Substitutions in a nanobody against a RelE/ParE family toxin

The target is a RelE/ParE family toxin from a type II toxin-antitoxin system of Myxococcota. The site is a mostly helical surface with an adjoining strand, where hydrophobic side chains lie among charged ones.

Target sequence, possibly one domain of the protein: MKRARIRLTVDAARQARDAAAWWIENRPAAPSLFREELAALLNLLRTAPEVGAPHAHRRIKGVRRAPLPTSRYLVYYMYDPSAGEVLVLAVWSALRGRPPRLSLK

Starting nanobody (VHH) sequence: EVQLVESGGGLVQPGRSLTLSCAASGWMIFLLDMGWYRQAPGKQRELVAAIDLGKTNYADSVKGRFTISRDNAKNSIYLQMNSLRPEDTALYYCAAGLNILNPSYWGQGTQVTVSS

A model of the two together, with the target as the first chain:
């Protein structure tokens, strides 16, 4: 089975780095937990990109959402089977009271 | 499957400067801490400098002289080494991991020799 490429938008990469930094600062008993869970999910999406639940969005079609198991972040992404690419659109805390704004850039 | 490739080592005179580069590859590199270790002859490998998502840490022996930086667009880190001393002579390794104190990935090393 071919593995899809993983790409993150500028916003998603920033959100992932911010979340990782926050986790290290604020959860010192398990400082790498967020990064471990994100890495595991993204690796899974390379071979099973359709495991995330469909997520309706006003402007962007084909969005899927998958939770990280314990760090309580949600990963929003799209899968383009013709390009063999998973595009991560956002990495967003499930504890926020609002969904992320999504951008393809 | 992260790969790390160091460059920039060489022979320099005391008091001079040298810049080491480490090019990283692999899709997960953006999640990893990165840093520089060194091993002098007859000594244990030691952490020289680390960069953790924008925070830096240095060994006491190099503070004020060495500067680590990271270019996420190029997946690279650099070590600017100023005011080099003979005791800085060592094999310098690029390292990466979720915990830079116990790295999962290492480069092959680049030799720095500081001698008259």
């Amino acid at each position: 089975m071919k593995r899809a490429r993983i790409r993150l938008t500028v916003d998603a990469a920033r959100q992932a780095r911010d979340a990782a930094a926050w986790w290290i600062e604020n959860r010192p008993a398990a400082p790498s937990l967020f990064r471990e869970e994100l890495a595991a999910l993204l690796n899974l999406l390379r071979t099973a990109p359709e495991v995330g639940a469909p997520h309706a969005h006003r402007r962007i079609k084909g969005v899927r959402r998958a939770p990280l198991p314990t760090s309580r972040y949600l990963v929003y992404y799209m899968y383009d089977p013709s390009a063999g690419e998973v595009l991560v659109l956002a990495v967003w805390s499930a504890l926020r009271g609002r969904p992320p704004r999504l951008s393809l850039k | 499957e992260v790969q790390l490739v160091e460059s920039g080592g060489g022979l320099v005179q005391p008091g001079r400067s040298l810049t080491l580069s480490c090019a990283a590859s692999g899709w997960m590199i953006f999640l990893l801490d990165m840093g520089w270790y060194r091993q002098a002859p007859g000594k244990q490998r030691e952490l020289v400098a680390a960069i953790d998502l924008g925070k830096t840490n240095y060994a006491d022996s190099v503070k004020g002289r060495f500067t680590i930086s990271r270019d996420n667009a190029k997946n690279s880190i650099y070590l600017q080494m100023n005011s080099l001393r003979p005791e800085d002579t060592a094999l310098y390794y690029c390292a990466a991991g979720l915990n830079i104190l116990n790295p999962s990935y290492w480069g092959q090393g680049t030799q720095v020799t500081v001698s008259s």

All structures and effects on binding are computed predictions, not measurements. Numbering is sequential along each chain and follows no antibody scheme. Every substitution is made in the binder and judged against the parent sequence, the best design up to that round.

Round 1. L53V, in CDR2, leaves predicted binding about the same. The starting nanobody cannot be placed reliably on the target, while the variant is modelled with its valine against target A21. That contact brings no clear advantage, and leucine stays.

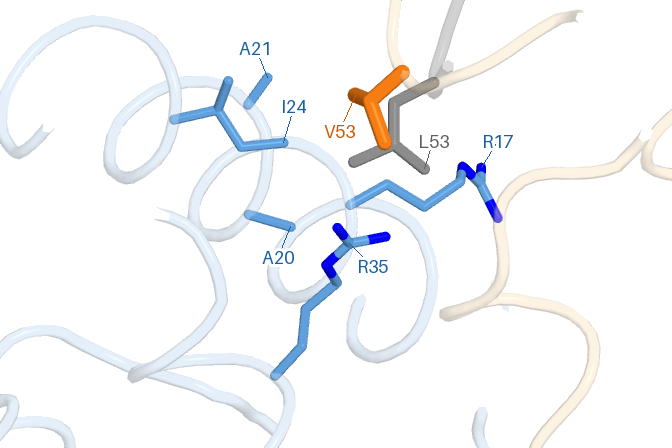
L53V near target R17, A21 and I24, with the old side chain in gray, the new one in orange and target residues in blue. Only one of the repeated predictions is pictured each time, with dashes for its possible hydrogen bonds; some don't hold up in repeat predictions, and the text doesn't count them.

Round 2. L31E, in CDR1, gives a predicted loss and is dropped. Neither sequence has a dependable pose, so contacts cannot explain the result, although a charge may be costly where a hydrophobic side chain stood.

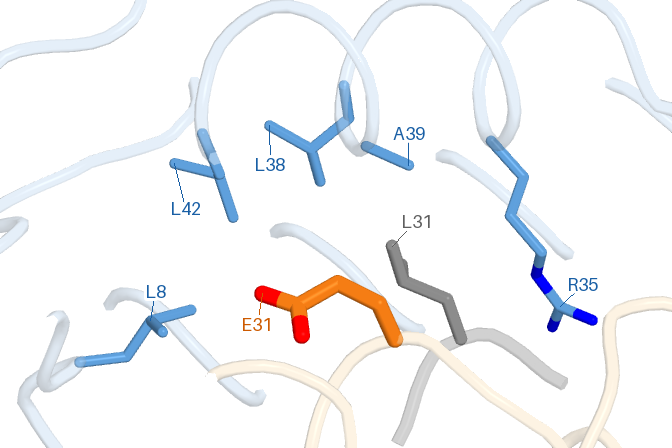
L31E, with target L8, R35, L38, A39 and L42.

Round 3. With G54L, in CDR2, the nanobody is predicted to bind more tightly. It now takes a defined position, with the leucine against target I24. Glycine has no side chain to offer, so added hydrophobic contact is a plausible cause. The variant becomes the parent sequence.

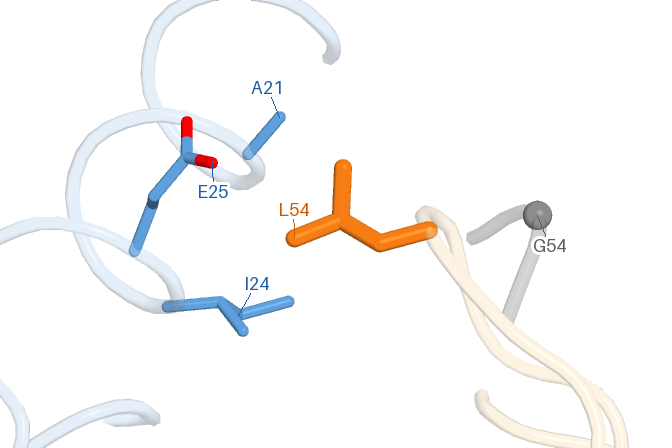
G54L near target A21, I24 and E25, with the old binder laid onto the new pose.

Round 4. W27F, in CDR1, brings a predicted loss. The tryptophan lies across target I6, A39, L42, N43 and R46, whereas the phenylalanine variant has no reliable placement. The broader ring may help seat this parent sequence, and it is retained.

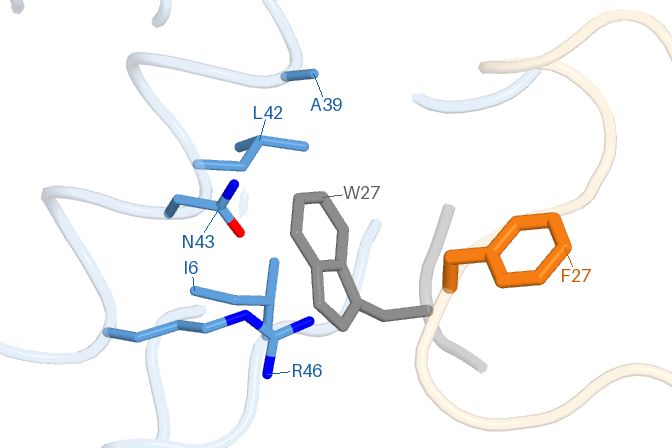
W27F, with target I6, A39, L42, N43 and R46.

Round 5. L98F, in CDR3, produces a predicted gain and is carried forward. Both residues make a backbone hydrogen bond with target R35 and rest against R35 and E36. Phenylalanine also reaches target A39, suggesting that its ring covers this helix more fully.

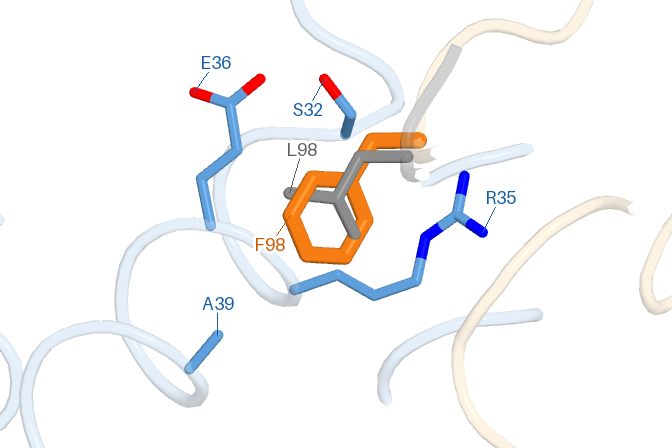
L98F, with target S32, R35, E36 and A39.

Round 6. L31M/L54F, spanning CDR1 and CDR2, is predicted to bind far more weakly. In the parent sequence, binder L31 contacts target A16, R35 and L38 and has a backbone hydrogen bond with R35, while binder L54 meets target A21, I24 and E25. The variant has no trustworthy pose and is discarded. This round cannot assign the loss to either substitution.

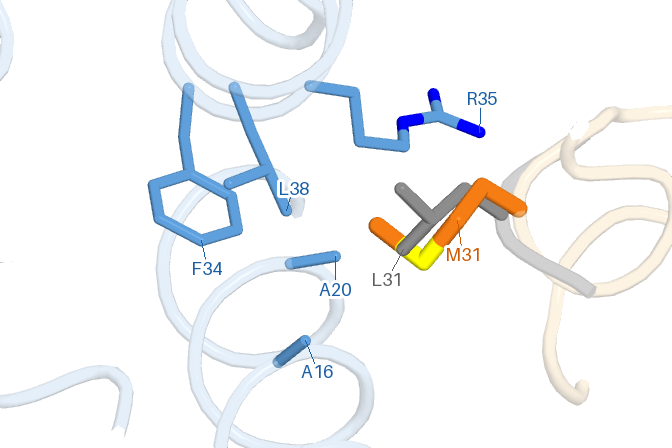
L31M, with target A16, A20, F34, R35 and L38.

Round 7. F30Y, in CDR1, results in a predicted loss. Phenylalanine sits against target L8 and R17, but tyrosine only grazes A13 and R17, and binder W27 loses contact with target R46. The added hydroxyl may fit poorly in a partly nonpolar spot. Phenylalanine stays.

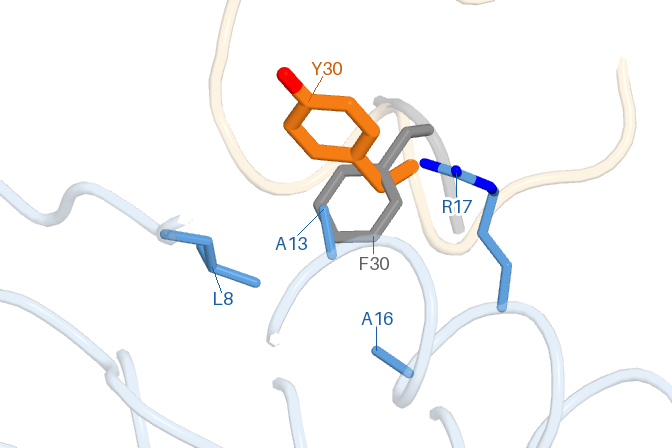
F30Y, with target L8, A13, A16 and R17.

Round 8. W27F/D33N, both in CDR1, is predicted to bind more weakly and is not kept. The ring at binder position 27 exchanges target A39 for I6. At position 33, a salt bridge to target R35 becomes a hydrogen bond, and binder F98 loses its backbone hydrogen bond with that arginine. Removing the charge could explain the loss, but this pair alone does not establish it.

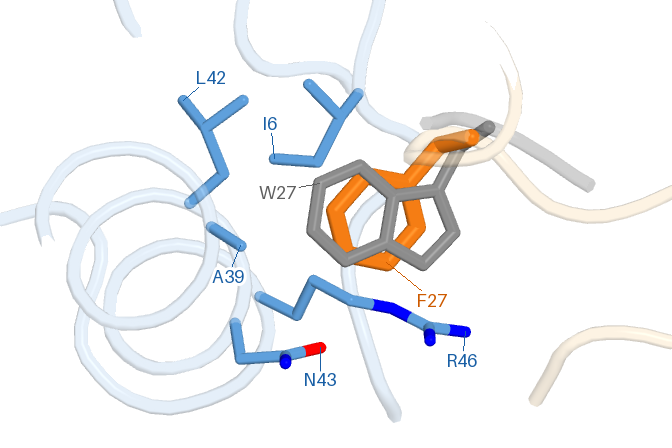
W27F, with target I6, A39, L42, N43 and R46.

Round 9. W27F, now alone, makes no appreciable difference to predicted binding. Phenylalanine gives up target A39 but holds L42, N43 and R46. Because the parent sequence is the same as in round 8, that loss probably stems from D33N, alone or in combination. Tryptophan remains.

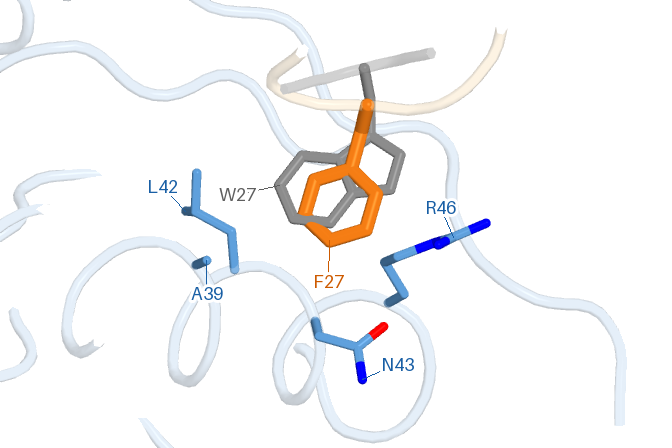
W27F, with target A39, L42, N43 and R46.

Round 10. L32Y, in CDR1, yields a predicted gain and enters the parent sequence. Leucine and tyrosine each only brush target R35, so their own contacts do not explain it. Binder L53 acquires a backbone hydrogen bond with target R17, which may reflect an indirect effect on how the loops sit.

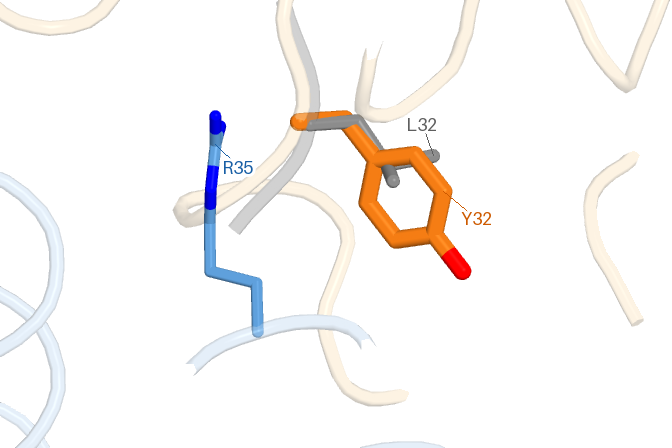
L32Y, with target R35.

Round 11. W27F, on the parent sequence carrying Y32, gives a predicted loss. Tryptophan spans target I6, A39, L42, N43 and R46, while phenylalanine scarcely reaches R46. Binder M28 leaves target L38, A39 and L42 for L8, and binder F30 and L31 pick up target A16 and L38, respectively. The smaller ring seems to hold this patch only in some sequence contexts, and it is not adopted.

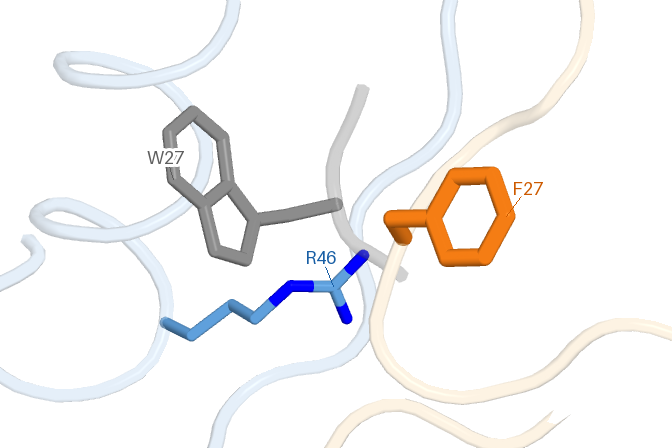
W27F near target R46, with the old binder laid onto the new pose.

Round 12. M28L/D52G, in CDR1 and CDR2, is predicted to bind more tightly. Leucine keeps methionine's contacts with target A39 and L42 and trades L38 for L8. The aspartate only skims target I24, the glycine makes no consistent contact, and binder L53 loses target A21. A better hydrophobic fit or removal of a charge beside target I24 could contribute, but neither is isolated. Both substitutions are carried forward.

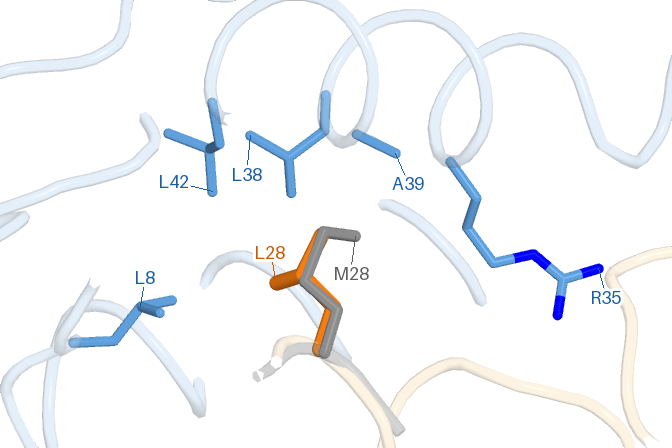
M28L, with target L8, R35, L38, A39 and L42.

Round 13. L28V, in CDR1, leaves predicted binding essentially unchanged. Valine retains target L8 and L42 without reaching A39, so a shorter hydrophobic side chain appears sufficient. The parent sequence keeps leucine.

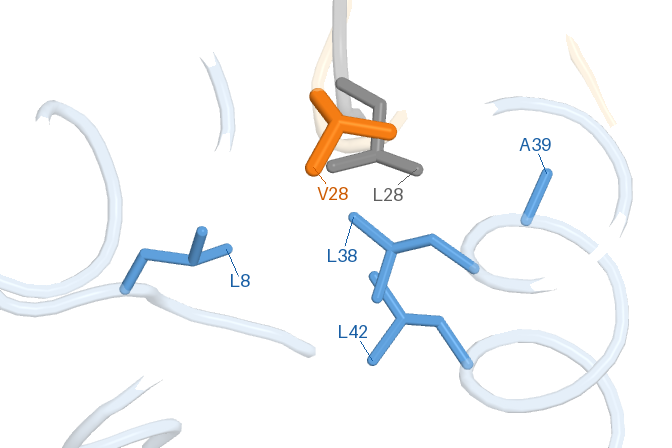
L28V, with target L8, L38, A39 and L42.

Round 14. F98L, in CDR3, causes a large predicted loss. Leucine preserves the backbone hydrogen bond and the contacts with target R35 and E36, but misses A39. Binder W27 shifts from target A39 to I6, and binder L28 and L31 lose their packing against target L8 and R35, respectively. Phenylalanine, which stays, may therefore also support the seating of CDR1.

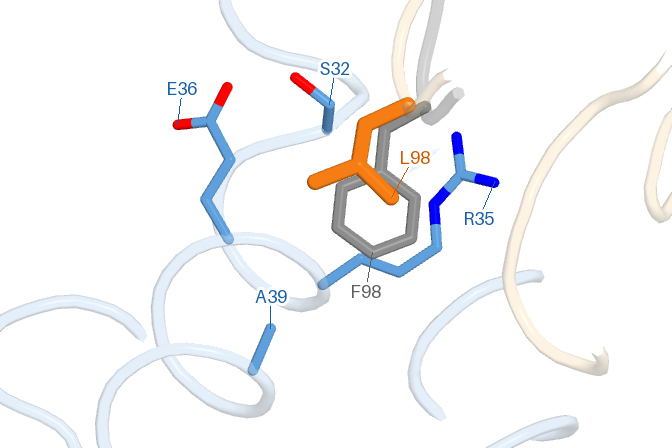
F98L, with target S32, R35, E36 and A39.

Round 15. With L54F, in CDR2, the nanobody is predicted to bind far more weakly. Leucine covers target A21, I24 and E25, phenylalanine meets only A21, and binder L31 no longer rests against target R35. The rigid ring probably suits this surface poorly, and leucine is kept. This could also account for round 6, leaving the effect of L31M unknown.

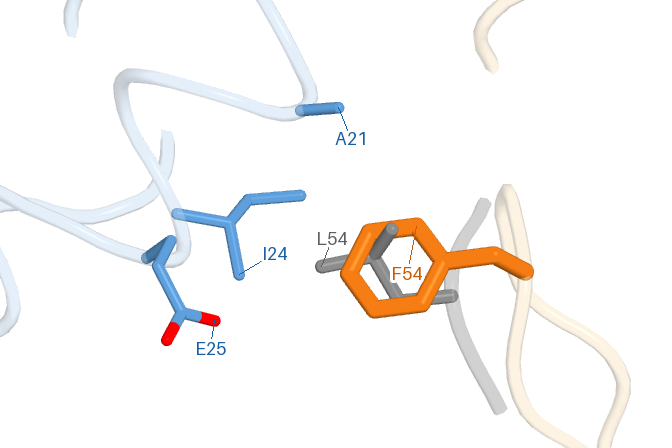
L54F, with target A21, I24 and E25.

Round 16. L53F/L54G, in CDR2, leads to a predicted loss and is dropped. Binder L53 contacts target A20 and I24. Phenylalanine extends this to R17, A21 and R35 but lacks the backbone hydrogen bond with R17. Glycine forfeits the contacts of binder L54, while binder W27 and L28 lose target A39 and L8, respectively. The result agrees with round 3, although the two substitutions are not separated.

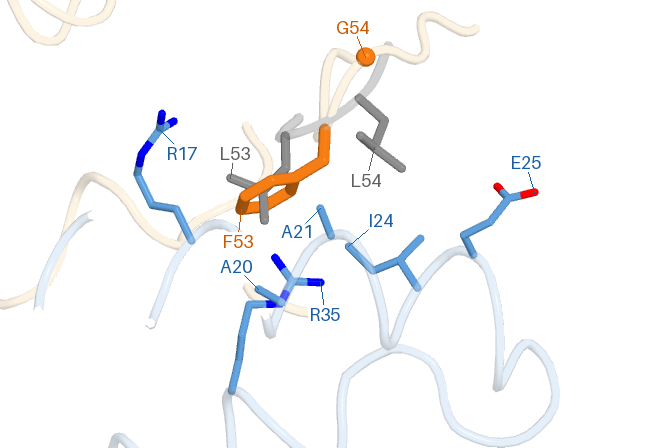
L53F/L54G, with target R17, A20, A21, I24, E25 and R35.

The best design overall comes from round 12. It carries M28L/L32Y/D52G/G54L/L98F, has a confidently modelled interface, and is predicted to bind far more tightly than the starting nanobody.

Final sequence: EVQLVESGGGLVQPGRSLTLSCAASGWLIFLYDMGWYRQAPGKQRELVAAIGLLKTNYADSVKGRFTISRDNAKNSIYLQMNSLRPEDTALYYCAAGFNILNPSYWGQGTQVTVSS

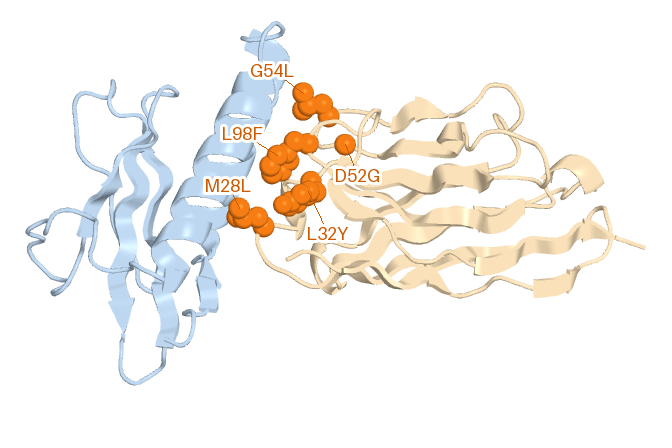
The whole final complex, with the target in pale blue, the binder in pale orange and side chains that differ from the start as orange spheres.

Against this target, the predictions favor hydrophobic coverage around a polar anchor at target R35. That arginine forms a salt bridge with binder D33 and backbone hydrogen bonds with binder L31 and F98. The preferred binder residues there are an aspartate at 33, a leucine at 31, and a phenylalanine at 98 that reaches target A39.

Elsewhere in CDR1, tryptophan at 27 is the more dependable cover for target A39, L42, N43 and R46. Leucine or valine at 28 suits target L8 and L42, and phenylalanine at 30 lies against target A13 in the final model. Tyrosine at 32 is favored despite little direct contact. In CDR2, leucines at 53 and 54 cover target A20, A21, I24 and E25, with a backbone hydrogen bond between binder L53 and target R17.

The predictions most strongly disfavor phenylalanine at binder position 54 and leucine at 98. They also weigh against glycine at 54, glutamate at 31, tyrosine at 30, phenylalanine at 27 in most contexts tried and, less directly, removal of the charge at 33.